The target is FdsD, the delta subunit of an NADH-dependent formate dehydrogenase from an unclassified member of the Porticoccaceae. The site spans helices and a connecting loop, and the binder is an antibody Fv.

Target sequence: MPDSKRQRLVSQVNQIALNMSANGSEEMVADQVAQHLDKFWAPPMKDLITEQPGNEDIGLTSIGQMAVGNLLKILEKKQT

Starting design: VH: EVTLKESGPALVKPTQTLTLTCTFSGFKRKISGKSVGWIRQPPGKALEWLANIKKNDSKSYNPSLKNRLTISKDTSKNQVVLTMTNMDPVDTATYYCARPALFAFRVWGQGTMVTVSS VL: DIQMTQSPSSLSASVGDRVTITCLASEDVRFQVAWYQQKPGKAPKLLIYAAKLPRSGVPSRFSGSGSGTDYTLTISSLQPEDFATYYCQQLRKTPATFGGGTKVEIK

Co-folded model of the target and the binder:
Amino acid sequence: MPDSKRQRLVSQVNQIALNMSANGSEEMVADQVAQHLDKFWAPPMKDLITEQPGNEDIGLTSIGQMAVGNLLKILEKKQT
Amino acid sequence: EVTLKESGPALVKPTQTLTLTCTFSGFKRKISGKSVGWIRQPPGKALEWLANIKKNDSKSYNPSLKNRLTISKDTSKNQVVLTMTNMDPVDTATYYCARPALFAFRVWGQGTMVTVSS
Amino acid sequence: DIQMTQSPSSLSASVGDRVTITCLASEDVRFQVAWYQQKPGKAPKLLIYAAKLPRSGVPSRFSGSGSGTDYTLTISSLQPEDFATYYCQQLRKTPATFGGGTKVEIK
């Protein structure tokens, strides 16, 4: 079975990105989404959304993929 | 940080079962989770993905090898085990464990060379 | 299975040259591409993930681009330490297949 908890998080990322889509370029929106996830999501949620999906297309939009990639960069810096 | 180390036999005879262990260590290992993948590389050849196991114990295998592979983990020991049955000389390779996250294998063990011969 | 056709299989270039390495996926991989550098006797190191995002600490001369089925790794000014074999990998579908590799030799 696909991870239903992860699928809910994917849907939330896409919705947050949609809600911010008028804020500027795709790059700006992706950065804003990443900052939002970092600030407001609990550590287990951040870990789960940045985990390798292990299967095909998990439903993230292009902006969503960029945002989660940016979140991962933020999390990597905090490990040091 | 987080490190991975492969362990297992350097030499295996044809038809035997190979057992490899990937051991985690590191200061912040609970943050990184326990997702592990295995990749192999025959001498002078390209990399080949074998299997992944997720934090939630979900498993995936390379379909060309799925009848021969089993991946499992023991979270209490920070270990992941890969078994591969019916080894053959063509399976001679360096075997790596690596940590998968978001469209990449981000941290790799040093690799362990496994030679399959009589 | 998604096949990753990597080209060229090898190349030779001078220090300072711009080098491009391409990977063609047999179907759309939606930016789910990683690029690795591997030096002889060493494990691969991640350079680029999600097609264009550099791993922390990777020199700025390394960049990734592309979309759909076509992806490229560029080294903008080749340095002597860039002698290595480079691999692409798609992670959109299981099995997470690798390209055949590109051996980069410095003249």

Binder residues carry H: or L: for the heavy or light chain, each numbered sequentially; target residues have no prefix. The site includes loop residues E51, Q52 and D57 and a helical face running from Q65 to E76. No binder here has been made or tested, and all structures and binding effects are predictions. Each round modifies the running best, initially the starting design.

Round 1. What happens with H:L102H in CDR-H3 and L:R92Y in CDR-L3?

Result: The pair is predicted to impair binding. H:L102 lies against T50 and V68, its backbone hydrogen-bonded to that of T50, while L:R92 forms a salt bridge with D57. The variant has no reliable pose, but a more polar side chain beside V68 or the lost charge could be responsible.

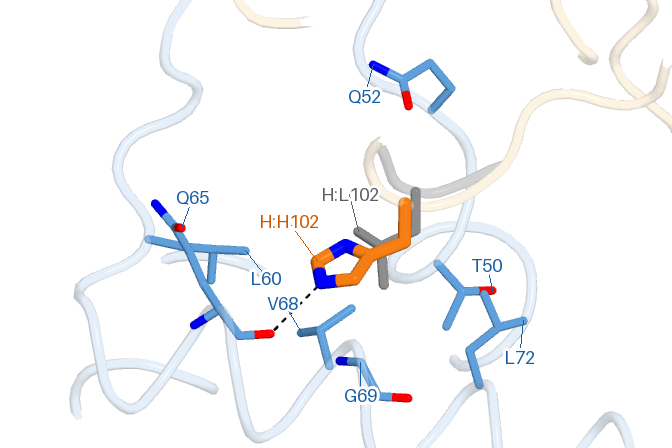
H:L102H near T50 and V68, with the old side chain gray, the new one orange and target residues blue. Dashes in these pictures mark polar contacts in a single prediction; only those that persist from model to model count as bonds in the text.

Round 2. How do H:K28N in CDR-H1 and L:K52W in CDR-L2 fare?

Result: Predicted binding is weaker. H:K28 only grazes K78 and Q79, as L:K52 does M66. The variant cannot be placed with confidence, and these marginal contacts do not explain the loss.

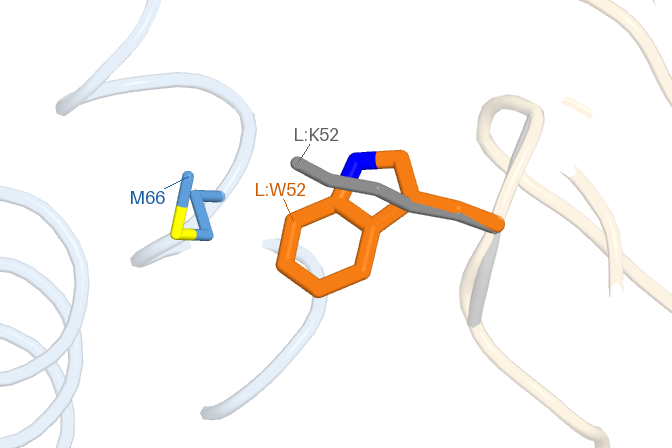
L:K52W beside M66, overlaid on the earlier pose.

Round 3. What does L:L53E in CDR-L2 do?

Result: The swap is disfavored by the calculation. The leucine rests on G69, where the absence of a side chain exposes the helix backbone. No dependable pose emerges, but covering that patch with a charged group is probably costly.

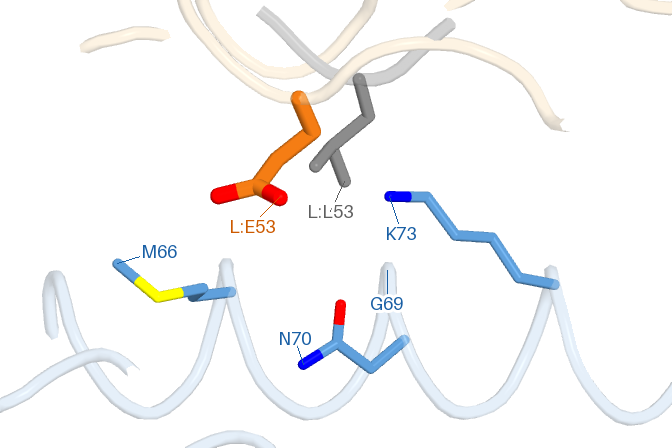
L:L53E with M66, G69, N70 and K73.

Round 4. What follows from H:K54Y in CDR-H2 and H:A101T in CDR-H3?

Result: This design is predicted to bind far better and becomes the running best. H:K54 leans on E51, whereas the tyrosine covers Q52, P53 and G54, a stretch that plausibly suits a flat ring. H:A101 hardly reaches the target, but the threonine meets L72 and makes a backbone hydrogen bond to Q52. Hydrogen bonds also appear from H:N52 to Q52, L:Q32 to Q65 and the L:P54 backbone to K73, while L:L91 loses its bond to Q52. Neither swap can be credited alone.

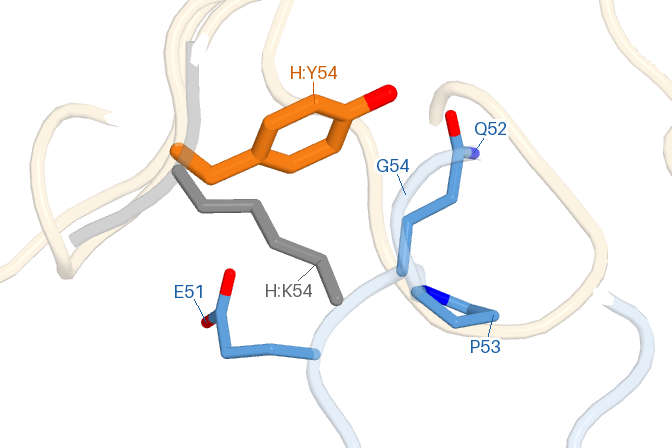
H:K54Y with E51, Q52, P53 and G54.

Round 5. What is the effect of H:P100Y in CDR-H3?

Result: Predicted binding is far weaker. The proline sits against Q52, and with tyrosine the binder's placement becomes uncertain. A large aromatic ring may not fit here.

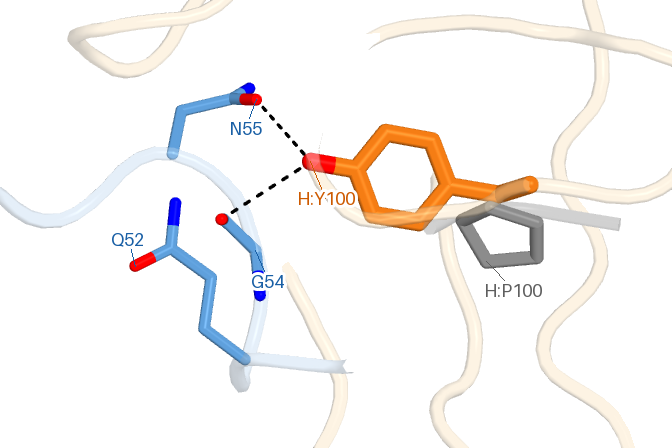
H:P100Y with Q52, G54 and N55.

Round 6. How does H:R29K in CDR-H1 fare?

Result: Predicted binding is essentially unchanged, and the swap is not kept. Both residues are positively charged, and neither holds a lasting contact with the target.

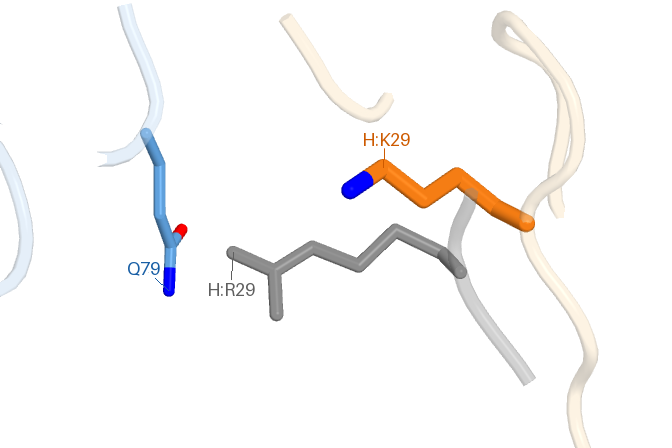
H:R29K shown with Q79.

Round 7. What if H:R29K comes with H:K55R in CDR-H2 and L:F31K in CDR-L1?

Result: The combination is predicted to improve binding, and all three swaps carry forward. H:K55 only brushes P44 and D47, but arginine settles against L48 and E51, where its long, positive side chain may suit both a hydrophobic and an acidic neighbor. H:K29 remains unengaged, and L:K31 skims Q65 as the phenylalanine does. Elsewhere, H:F103 gains G69, L:Q32 gains I58 and the H:K59 backbone bonds to N55, while H:T101 leaves L72. The contacts suggest a role for H:K55R, but it is not isolated.

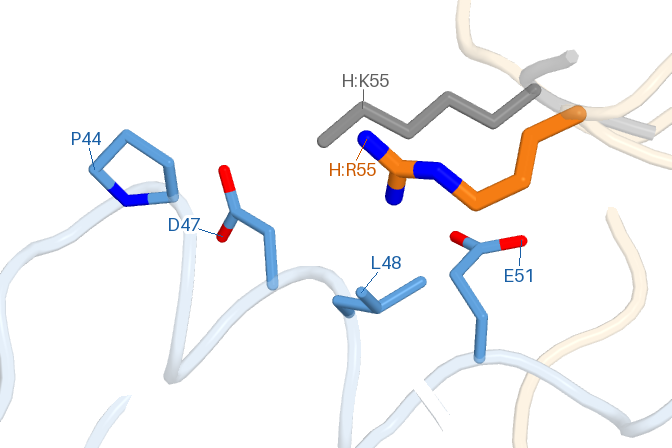
H:K55R with P44, D47, L48 and E51.

Round 8. What comes of H:R55Q together with H:L102F?

Result: The variant is expected to be a weaker binder. Glutamine gives up the arginine's charge and close contact with L48 and E51. Phenylalanine keeps T50 and V68 but exchanges I58 for P53 and L60. Either the loosened CDR-H2 contact or the bulkier ring could account for the decline.

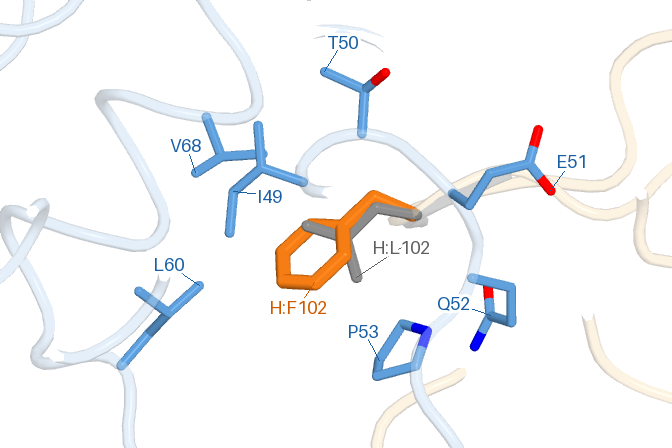
H:L102F with T50, P53, L60 and V68.

Round 9. How does the design respond to L:Q32K in CDR-L1 with L:L53V and L:P54L in CDR-L2?

Result: It is predicted to bind far worse. L:K32 gains a salt bridge to D57 but lacks the glutamine's hydrogen bond to Q65 and contact with I58. L:V53 touches K73 instead of G69, and the L:L54 backbone bonds to K73. The new polar contacts apparently fail to compensate, though the swaps cannot be separated here.

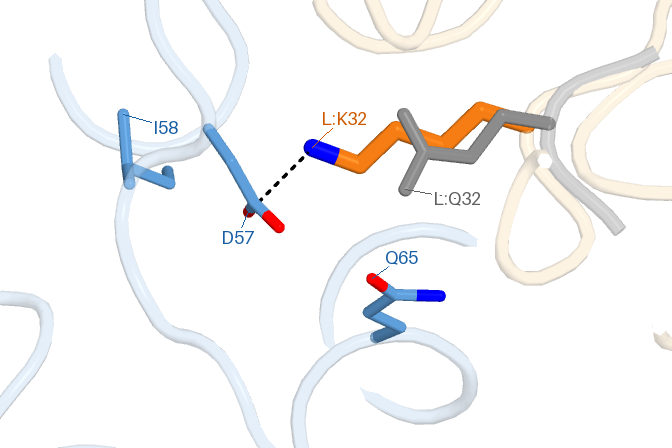
L:Q32K with D57, I58 and Q65.

Round 10. What does H:F103G in CDR-H3 do?

Result: It is strongly disfavored by the calculation. The ring lies across Q65 and G69, and without it no convincing pose is found. Glycine removes that cover from the helix and may also make the binder's loop too flexible.

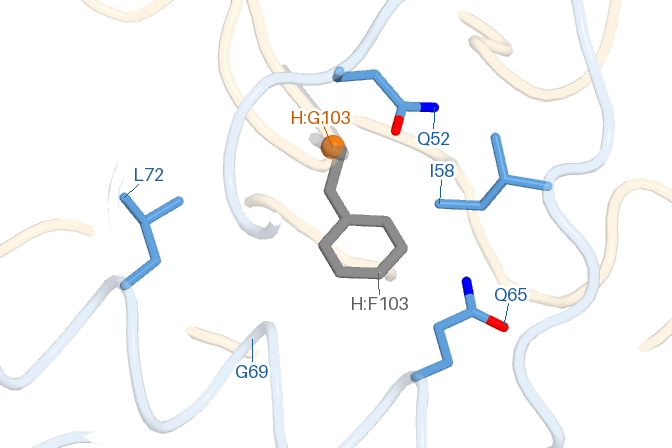
H:F103G with Q52, Q65, G69 and L72.

Round 11. What about H:Y54D, H:L102Y and H:F103T together?

Result: Predicted binding is much weaker. Aspartate at H:54 keeps only a faint contact with P53, and threonine at H:103 leaves the helix. H:Y102 takes over Q65 and G69, but the salt bridge from H:R99 to E51 disappears. The added ring seemingly cannot make up for those removed.

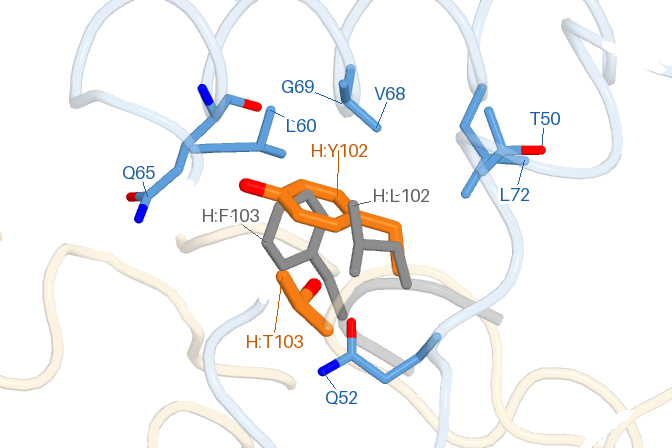
H:L102Y and H:F103T with T50, Q52, Q65, V68 and G69.

Round 12. What is the effect of H:P100L?

Result: The variant is expected to be a stronger binder and becomes the running best. Leucine contacts Q52 as proline does, so the differences lie elsewhere. The H:S35 backbone bonds to E51 and H:L102 gains E51 and Q52, although hydrogen bonds from H:N52, H:K59 and L:S56 are lost. Leucine may free the backbone from proline's constraint without the rigid bulk of tyrosine.

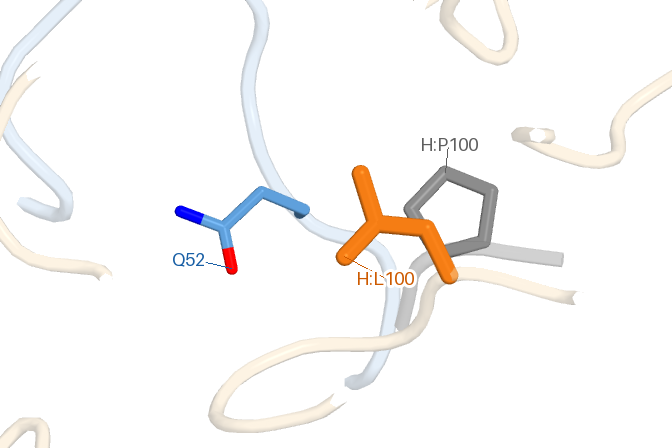
H:P100L beside Q52.

Round 13. What happens with H:G33K in CDR-H1, H:F103G, and L:R30S in CDR-L1?

Result: The set is predicted to impair binding severely. Glycine at H:103 loses Q65, G69 and L72, along with a backbone bond to Q52. Serine at L:30 loses hydrogen bonds to L60 and Q65, while H:33 only grazes E51 either way. Round 10 suggests that removing the ring could suffice.

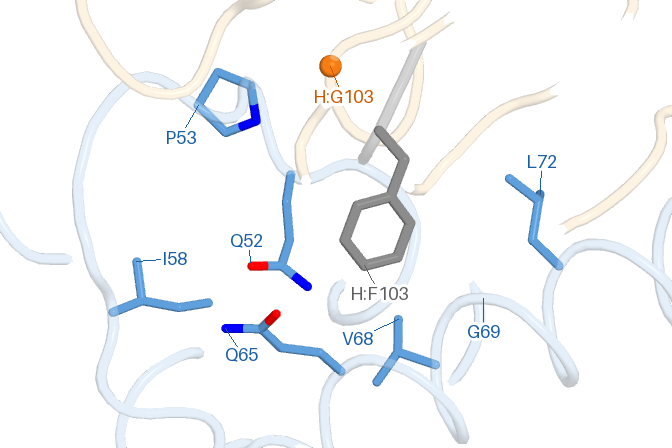
H:F103G with Q52, P53, Q65, G69 and L72.

Round 14. How does L:Q32K fare alone?

Result: The design is predicted to bind far worse. The glutamine now only brushes I58 and Q65, and lysine likewise skims D57 and Q65. Elsewhere, H:F103 loses its backbone bond to Q52, L:R30 trades L60 for a salt bridge with D57, and contacts with N55 appear. The direct contacts do not explain so large an effect; a wider shift of the interface might.

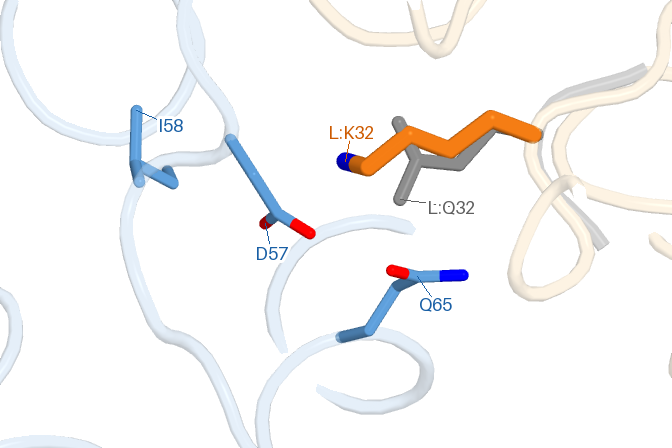
L:Q32K near D57, I58 and Q65.

Round 15. What follows from H:R99Y and H:R106N in CDR-H3 with L:R55S in CDR-L2?

Result: This is expected to be a much weaker binder. H:R99 forms a salt bridge with E51, and H:R106 and L:R55 do so with E76. Tyrosine and asparagine keep hydrogen bonds to their acids, while serine scarcely reaches E76. Neutral groups appear to be poor substitutes for these charges, though no arginine is tested singly.

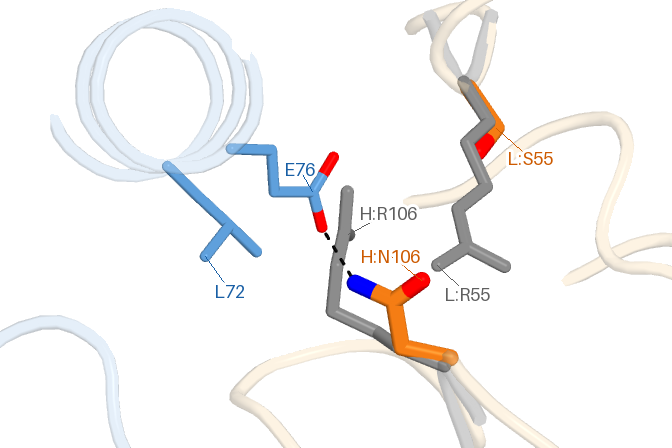
H:R106N and L:R55S with L72 and E76.

Round 16. What comes of H:N56F in CDR-H2 with H:L100Y and L:K31E?

Result: The trio is heavily disfavored by the calculation. Beforehand, H:N56 has no stable contact, L:K31 grazes Q65 and H:L100 rests on Q52. The variant gives no trustworthy pose, but round 5 makes the tyrosine a likely contributor.

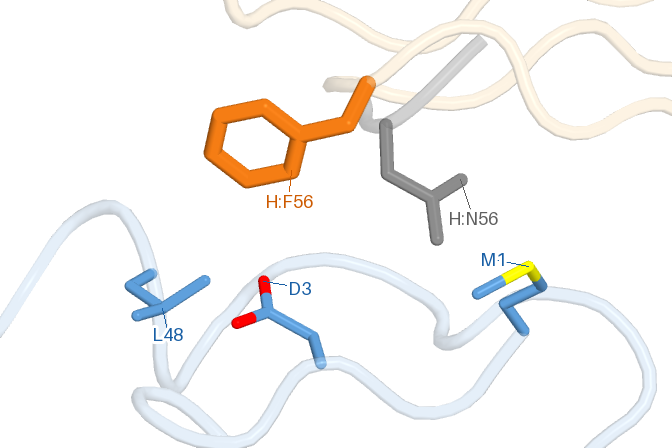
H:N56F with M1, D3 and L48, overlaid on the earlier pose.

Round 17. What does H:T101V do?

Result: It is predicted to impair binding. Valine replaces the hydroxyl with a methyl and still meets L72. However, H:L102 leaves T50, its backbone bonding to Q52 instead, and H:Y54 loses P53. The hydroxyl may help keep CDR-H3 aligned with the target.

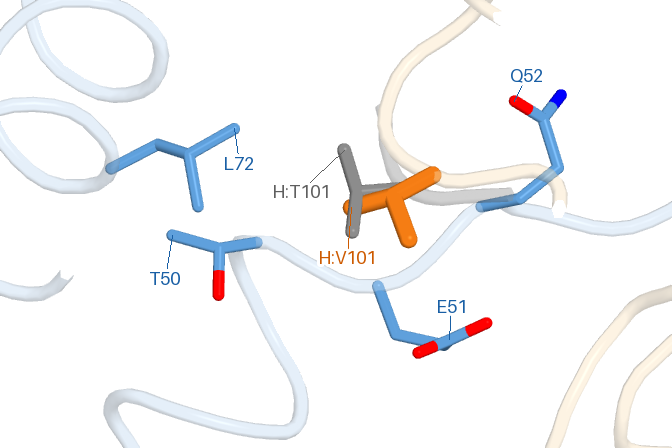
H:T101V with T50, E51, Q52 and L72.

The overall best is the round 12 design, predicted to bind far better than the start, with a confidently modelled interface. It carries H:R29K, H:K54Y, H:K55R, H:P100L, H:A101T and L:F31K.

Final design: VH: EVTLKESGPALVKPTQTLTLTCTFSGFKKKISGKSVGWIRQPPGKALEWLANIYRNDSKSYNPSLKNRLTISKDTSKNQVVLTMTNMDPVDTATYYCARLTLFAFRVWGQGTMVTVSS VL: DIQMTQSPSSLSASVGDRVTITCLASEDVRKQVAWYQQKPGKAPKLLIYAAKLPRSGVPSRFSGSGSGTDYTLTISSLQPEDFATYYCQQLRKTPATFGGGTKVEIK

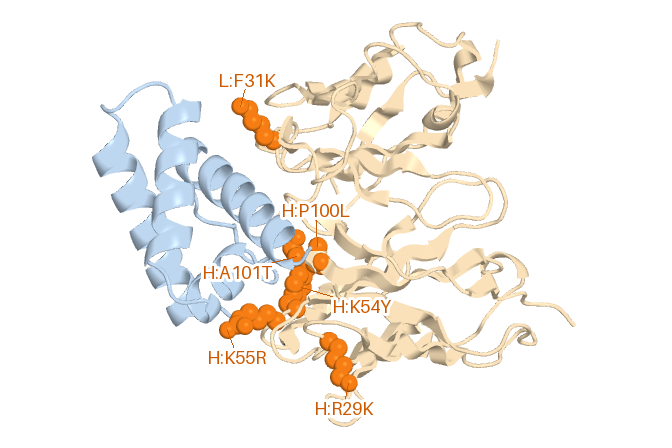
The final complex, with the target pale blue, the binder pale orange and side chains that differ from the start as orange spheres.

Against this target, the predictions favor a largely hydrophobic CDR-H3 that spans loop and helix. That means leucine at H:100 against Q52, threonine at H:101 beside L72, leucine at H:102 against V68 with its backbone paired to T50, and phenylalanine at H:103 across Q65, G69 and L72. Around this core they favor tyrosine at H:54 over P53 and G54, and leucine at L:53 on G69 alongside the unvaried L:Y49. Combined swaps also support arginines facing the acids, with H:55 and H:99 at E51, and H:106 and L:55 at E76.

The predictions disfavor tyrosine at H:100, valine at H:101, glycine at H:103, glutamate at L:53 and lysine in place of L:Q32, despite the nearby D57. Every variant with a ring at H:102 is also predicted to bind worse, although each carries other swaps.